A phenylalanine sits in the loop at the very start of the target chain, next to a helical surface that mixes threonines, hydrophobic side chains and a few charges. Loop and helices together form the site for a nanobody against this target, a phage tail tube assembly chaperone from Ligilactobacillus (possibly just one domain of it). Every structure and every change in binding here comes from computation, not experiment.

Target: MSKFDAKALGIKKPIELNVTNKVVEEVTKANLSIAKSYDLTDKTDDEIMKEVLEANKAQENLLKNVIGLSEKQIERINEEVSSFDLEMWIKEFTTAVFTVRSYGMTPLEVNEMETKEESKSHHTGK

Starting nanobody: QVQLQESGGGLVQAGGSLRLSCAASGTILSSEIMGWYRQAPGKQREWVAGIFVSGNTFYADFVKGRFTISRDNAKNTVFLQMNSLKPEDTAVYYCNRIGWFGLGDLGPWGKGTQVTVSS

Co-folded model of the target and the binder:
């Protein structure tokens, strides 16, 4: 089982990368909420502040439901780990989840994703 | 323009070790998520290992602790230390970037370096 370092969160034991649909859903929710809170285009201050609160809640849900942290551990992280460091760790964790997922898919599932999203993205360059 | 050059492959007996290198021009590897991939004849290219900018690492399940990815920022180089090699590790090995969330431009592939493990 692949493992992921959580020292940035003050967690000594590495996190196992057991990629289930629940894990994919929770990392997706957290990262979409974070990205939304940083997109200021055509938004009021109230909308932005509500989106920050939604992002915080989605991050806490990931820590609780996927990483399995206790309420005490989450309180410590909220008080002692910068929001930037937590968001960065979550983005790294999410990238690891999707990388493992991509190589656990059948060839048909991977090909369908590549056909729709990456048909125009690759270069061979010098 | 990004260019990636893999080296360090060769012919080795089962149980042996090799150290692969990935040098780049046209980009700074320390600012990218970097990975190693491999492709055996008749198979699709598959991911082997990754290293984040933070230095955090992760590996495909088949590695089972035998390989270690690392980076030397002063030399703009990424490495793959491969120990306890098996015949099924025989492949052309490539380095490349890993996009955040698996998204974005992956950039060009190098020529790769051949690893051949005899039984």
């Amino acid at each position: 089982m692949s493992k992921f370092d959580a020292k940035a969160l003050g967690i000594k034991k590495p996190i196992e990368l057991n990629v289930t649909n629940k894990v994919v859903e929770e990392v997706t929710k957290a990262n979409l909420s974070i990205a939304k809170s940083y997109d200021l285009t055509d938004k009021t201050d109230d909308e932005i502040m509500k989106e920050v609160l939604e992002a915080n809640k989605a991050q806490e849900n990931l820590l609780k439901n996927v990483i399995g942290l206790s309420e005490k551990q989450i309180e410590r992280i909220n008080e002692e780990v910068s929001s930037f460091d937590l968001e960065m760790w979550i983005k790294e964790f999410t990238t690891a989840v999707f990388t493992v997922r991509s190589y656990g898919m059948t060839p048909l599932e991977v090909n369908e994703m590549e056909t729709k999203e990456e048909s125009k993205s690759h270069h061979t360059g010098k | 323009q990004v260019q990636l050059q893999e080296s360090g492959g060769g012919l080795v007996q089962a149980g042996g070790s090799l150290r692969l290198s990935c040098a780049a021009s046209g980009t700074i590897l320390s600012s990218e998520i970097m990975g190693w991939y491999r492709q055996a004849p008749g198979k699709q290219r598959e991911w082997v290992a990754g290293i984040f900018v933070s230095g955090n690492t992760f590996y495909a399940d088949f590695v089972k602790g035998r390989f270690t990815i690392s980076r030397d920022n002063a030399k703009n180089t990424v490495f793959l230390q491969m120990n306890s090699l098996k015949p099924e590790d025989t492949a052309v090995y490539y380095c490349n970037r890993i996009g955040w969330f698996g998204l974005g431009d992956l950039g060009p592939w190098g020529k790769g370096t051949q690893v051949t493990v005899s039984s």

Residues are numbered sequentially along each chain, without an antibody numbering scheme. At the start, the nanobody's CDR2 reaches from the target's loop, around F4, to helical residues such as E92 and A96. CDR3 lies against target K91, T94 and T95, and the framework meets T99, V100 and Y103. All mutations are in the nanobody, and each design is built on and compared with the best design so far.

What happens with T57D in CDR2 and D105E in CDR3?

Result: Computed binding goes down sharply, and the nanobody has no reliable placement. T57 only grazes target K3 and F4, and D105 has no steady contact, so the old contacts don't explain the drop. Both mutations are discarded.

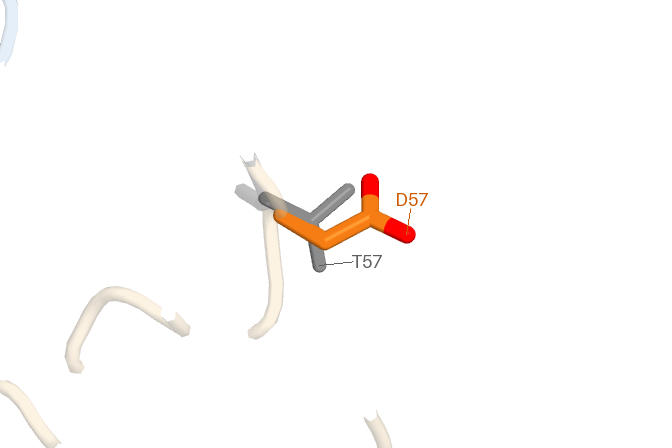
T57D laid onto the earlier pose, with the old side chain gray and the new one orange; target residues, blue in these close-ups, are too distant to appear. Dashes in these pictures mark polar contacts in a single prediction; only those that persist from model to model count as bonds in the text.

How do W100R and D105P, both in CDR3, fare?

Result: The design underperforms in silico, and its pose is uncertain. W100 rests against target M88, K91, E92 and T95, while D105 makes no lasting contact. Arginine gives up a broad aromatic face and proline restricts the backbone, so either could be responsible. Neither is kept.

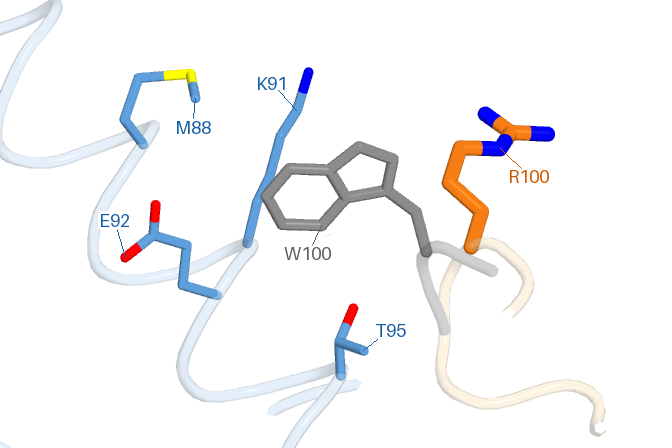
W100R with target M88, K91, E92 and T95.

What about V53P in CDR2 with G99P in CDR3?

Result: This is expected to be a stronger binder, and both prolines carry forward. The contacts don't show why: position 53 has no steady partner before or after, and position 99 still just brushes target T95. One or both prolines may stiffen a loop in a shape that suits the site.

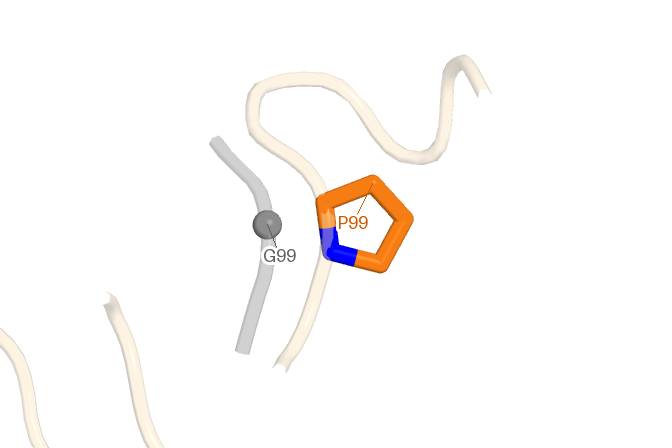
G99P, with no target residue near enough to draw.

What does G102N do in CDR3?

Result: The modelled interaction gets stronger, and N102 joins the best design so far. Glycine had no steady contact. Asparagine lies against target F98, T99 and T106, and hydrogen-bonds to target S102 and the backbone of M105. Nearby, the nanobody's F101 gains contact with target F98, while its framework Y37 and Q44 lose target Y103 and P107. A small amide probably suits this spot because it both fills space and finds polar partners.

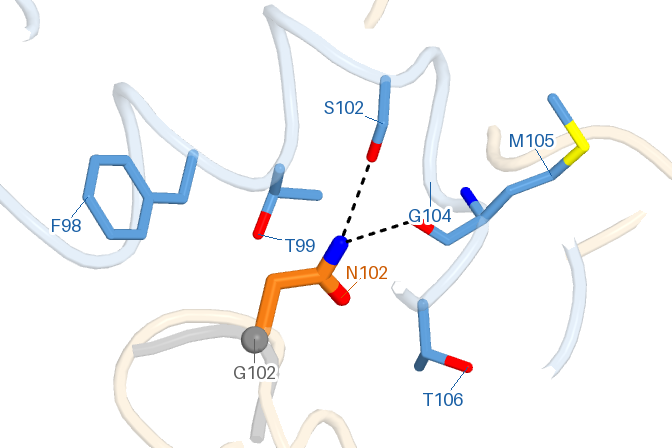
G102N with target F98, T99, S102, G104, M105 and T106.

How does S54P in CDR2 work out alongside D105N?

Result: The design is far inferior by the score, with no dependable pose, and is dropped. S54 hydrogen-bonds to target E92, whereas D105 hardly reaches target L108. Proline has neither a hydroxyl nor a backbone NH to offer the glutamate, a plausible cause, though the pairing leaves it unproven.

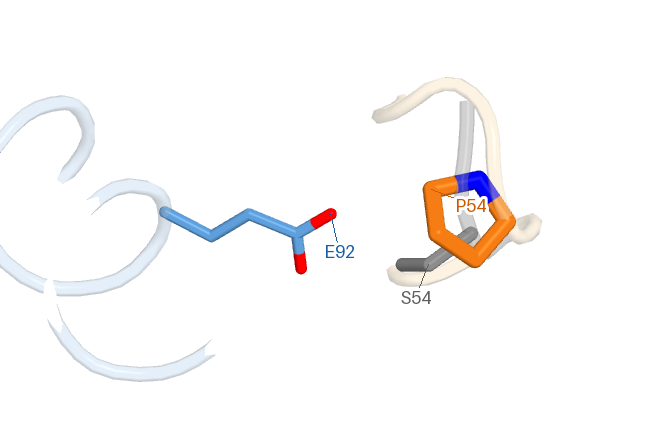
S54P laid onto the earlier pose, beside target E92.

What if CDR2 takes T57K alone?

Result: Computed binding stays about level, so T57 remains. Lysine skims target K3 and F4 just as threonine does. This position seems to lie at the margin of the interface, where a long, charged side chain can point into solvent.

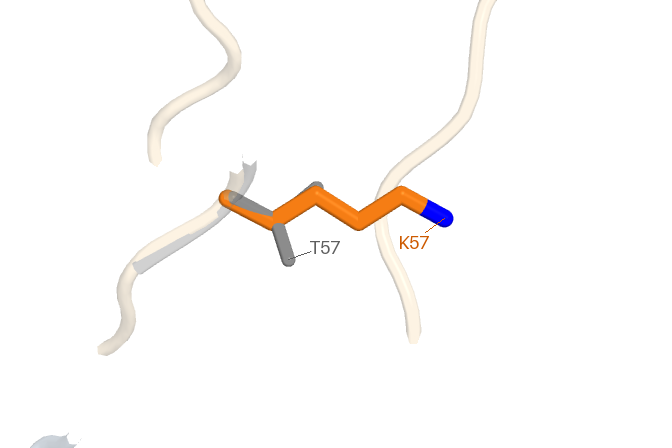
T57K, with no target residue close enough to show.

Where do N56T in CDR2 and L106I in CDR3 lead?

Result: This is expected to be a much weaker binder, and neither mutation stays. Threonine keeps N56's contact with target F4 and D5 but loses its hydrogen bond to the D5 backbone. Isoleucine loses L106's faint touch on target T106 and E109. The nanobody's N102 also lets go of the target's M105 backbone. With changes in both loops, the cost can't be pinned on one.

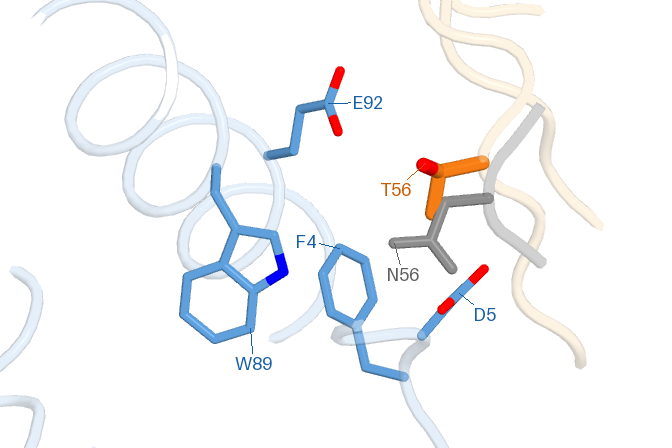
N56T with target F4, D5, W89 and E92.

What is the effect of F101R in CDR3?

Result: The modelled interaction gets much weaker, so F101 stays. Its ring lies against target N31, K91, T94 and F98, and its backbone hydrogen-bonds to T95. Arginine keeps that bond and the T94 and F98 contacts, and even adds a hydrogen bond to N31. But it brings a positive charge close to K91. Repulsion and the loss of the flat ring likely outweigh the new bond.

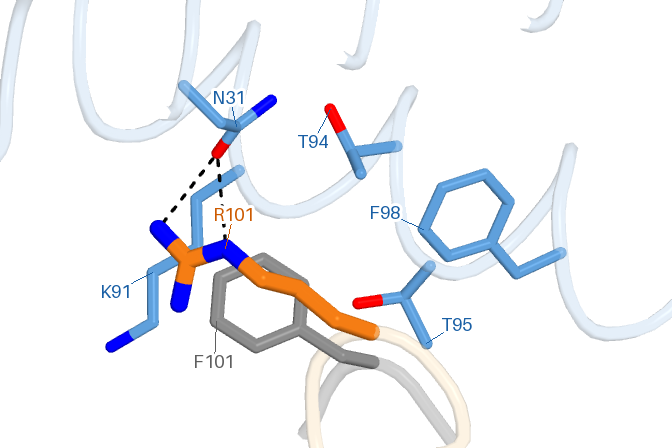
F101R with target N31, K91, T94, T95 and F98.

And F101I together with D105Y?

Result: Computed binding falls a long way, and both are set aside. Isoleucine still meets target T94 and F98, but loses N31, K91 and the backbone hydrogen bond to T95. Tyrosine trades D105's slight contact with target L108 for one with V110. The pattern suggests that position 101 needs a ring's reach and shape as well as hydrophobicity, although D105Y may contribute.

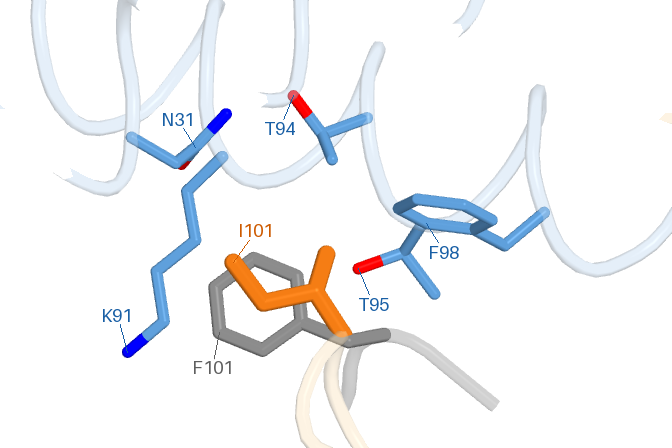
F101I with target N31, K91, T94, T95 and F98.

What comes of combining N56D and F101D?

Result: The design underperforms badly in silico, yields no trustworthy pose and is not kept. N56 sits against target F4 and D5, so aspartate there would face another acid. At 101, aspartate removes the ring that spans target N31 to F98. Either could be enough.

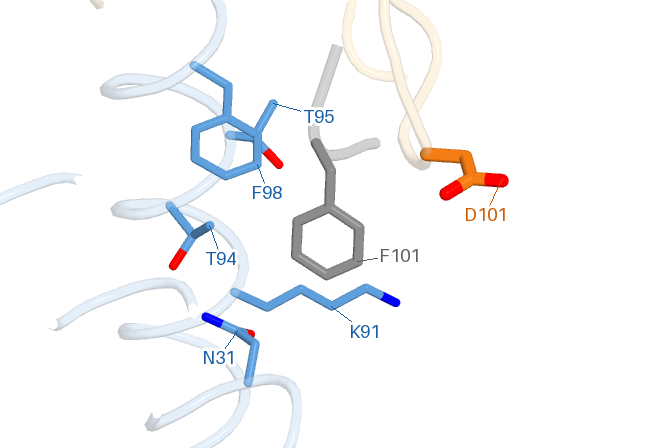
F101D laid onto the earlier pose, with target N31, K91, T94, T95 and F98.

How does F58L in CDR2 compare?

Result: By the score it is roughly a tie, and F58 is retained. Leucine covers target A96 and T99 as phenylalanine does, and picks up V100 while the nanobody's W47 loses it. This patch appears content with either an aromatic or an aliphatic side chain.

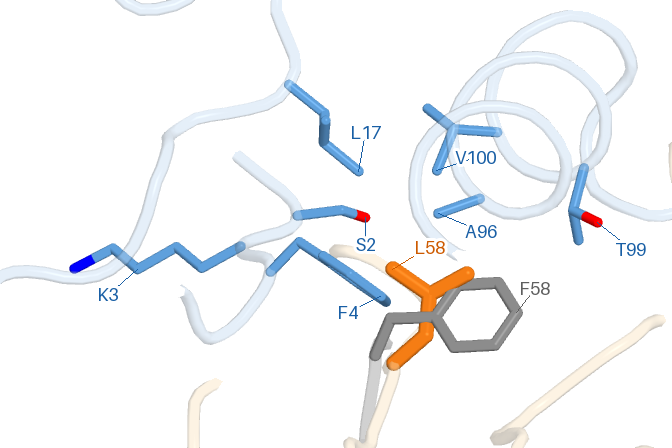
F58L with nearby target residues including F4, A96, T99 and V100.

What does F52Y change in CDR2?

Result: The modelled interaction weakens greatly, and the mutation is rejected. F52 nestles among target F4, E92, T95 and A96. Tyrosine keeps the first three contacts and hydrogen-bonds to the backbone of E92 and A96. Meanwhile, CDR3 loses its contacts with target M105 and P107. The added hydroxyl may crowd a snug, largely nonpolar spot and shift the nanobody.

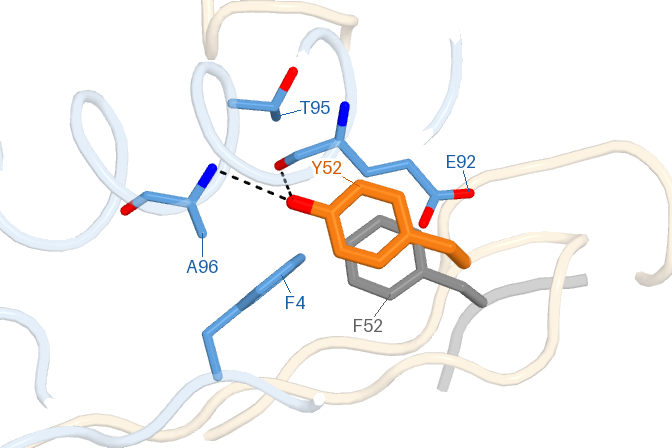
F52Y with target F4, E92, T95 and A96.

How about F52R with D105A?

Result: This is expected to be a far weaker binder, with no convincing placement, so neither mutation carries forward. Arginine would put a bulky charged group where the ring meets target F4 and A96, which nearby E92 may not compensate for. D105 makes only marginal contact with target L108, but its replacement can't be ruled out as a cause.

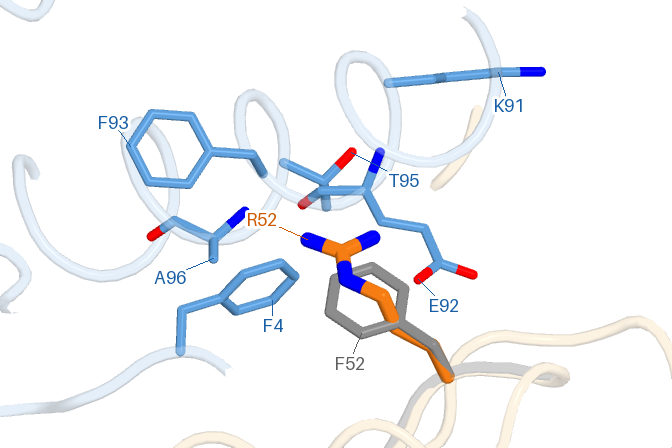
F52R laid onto the earlier pose, with target F4, K91, E92, F93, T95 and A96.

What happens with F52M and N56I, both in CDR2?

Result: The design outperforms in silico and becomes the best design so far. Methionine keeps F52's contacts with target F4, E92, T95 and A96. Isoleucine stays against F4 and D5 without N56's hydrogen bond, so that bond is apparently dispensable. The nanobody's S54 gains a backbone hydrogen bond to target E92. A flexible nonpolar side chain and a branched one may fit better around F4, but the credit belongs to the pair.

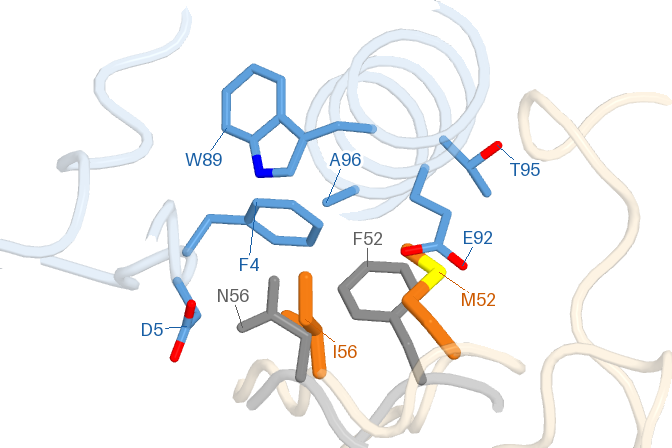
F52M and N56I with target F4, D5, W89, E92, T95 and A96.

What does P53K do in CDR2?

Result: Computed binding drops steeply, the pose becomes uncertain, and P53 stays. Proline only brushes target E92, so lost contact explains little. Lysine might seem a natural partner for that glutamate, but the outcome suggests that this position matters more for the shape of the loop.

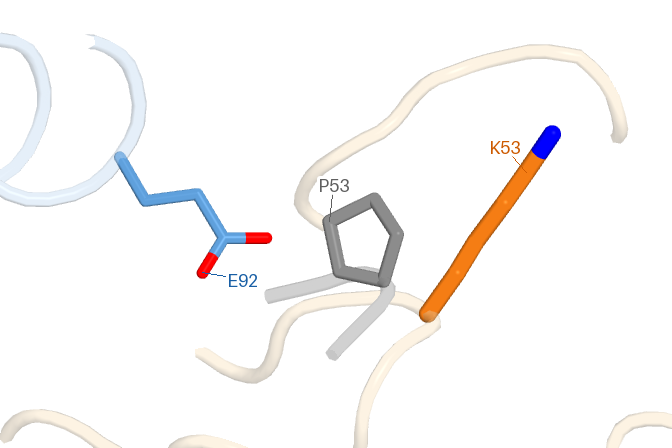
P53K laid onto the earlier pose, beside target E92.

The best design overall carries F52M, V53P, N56I, G99P and G102N. It is expected to be a much stronger binder than the starting nanobody, and its interface is modelled with confidence.

Final nanobody: QVQLQESGGGLVQAGGSLRLSCAASGTILSSEIMGWYRQAPGKQREWVAGIMPSGITFYADFVKGRFTISRDNAKNTVFLQMNSLKPEDTAVYYCNRIPWFNLGDLGPWGKGTQVTVSS

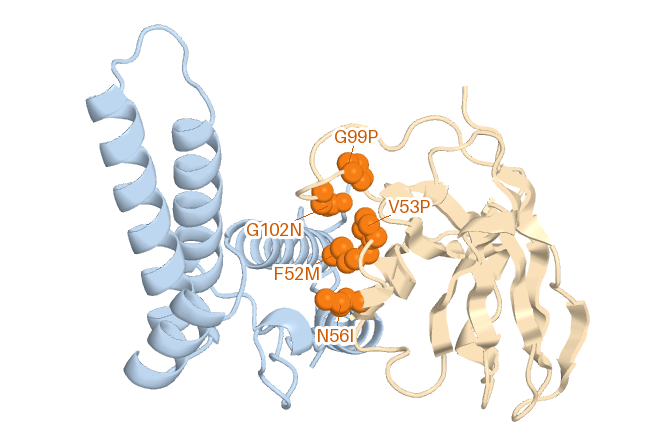
The final complex, with the target pale blue, the nanobody pale orange and the side chains that differ from the start as orange spheres.

For this target, the predictions favor nonpolar cover around F4 and the neighboring helix, with a few well-placed hydrogen bonds. In the nanobody's CDR2, that means methionine at 52 paired with isoleucine at 56, serine at 54 facing target E92, and phenylalanine or leucine at 58 over target A96 and T99. In CDR3, they favor keeping W100 against target K91 and E92, an aromatic F101 between K91 and F98, and a small amide at 102 reaching target S102. Prolines at 53 and 99 are favored as a pair, and the framework's W47 covers target T99 and V100.

The clearest things to avoid, by the same predictions, are tyrosine at 52, lysine at 53 and arginine at 101. Designs with arginine at 52 or 100, proline at 54, or any change at 105 also score worse, though each includes a second mutation. An extra hydrogen bond is no guarantee of better computed binding here when it comes with a poorer fit or a like charge next door.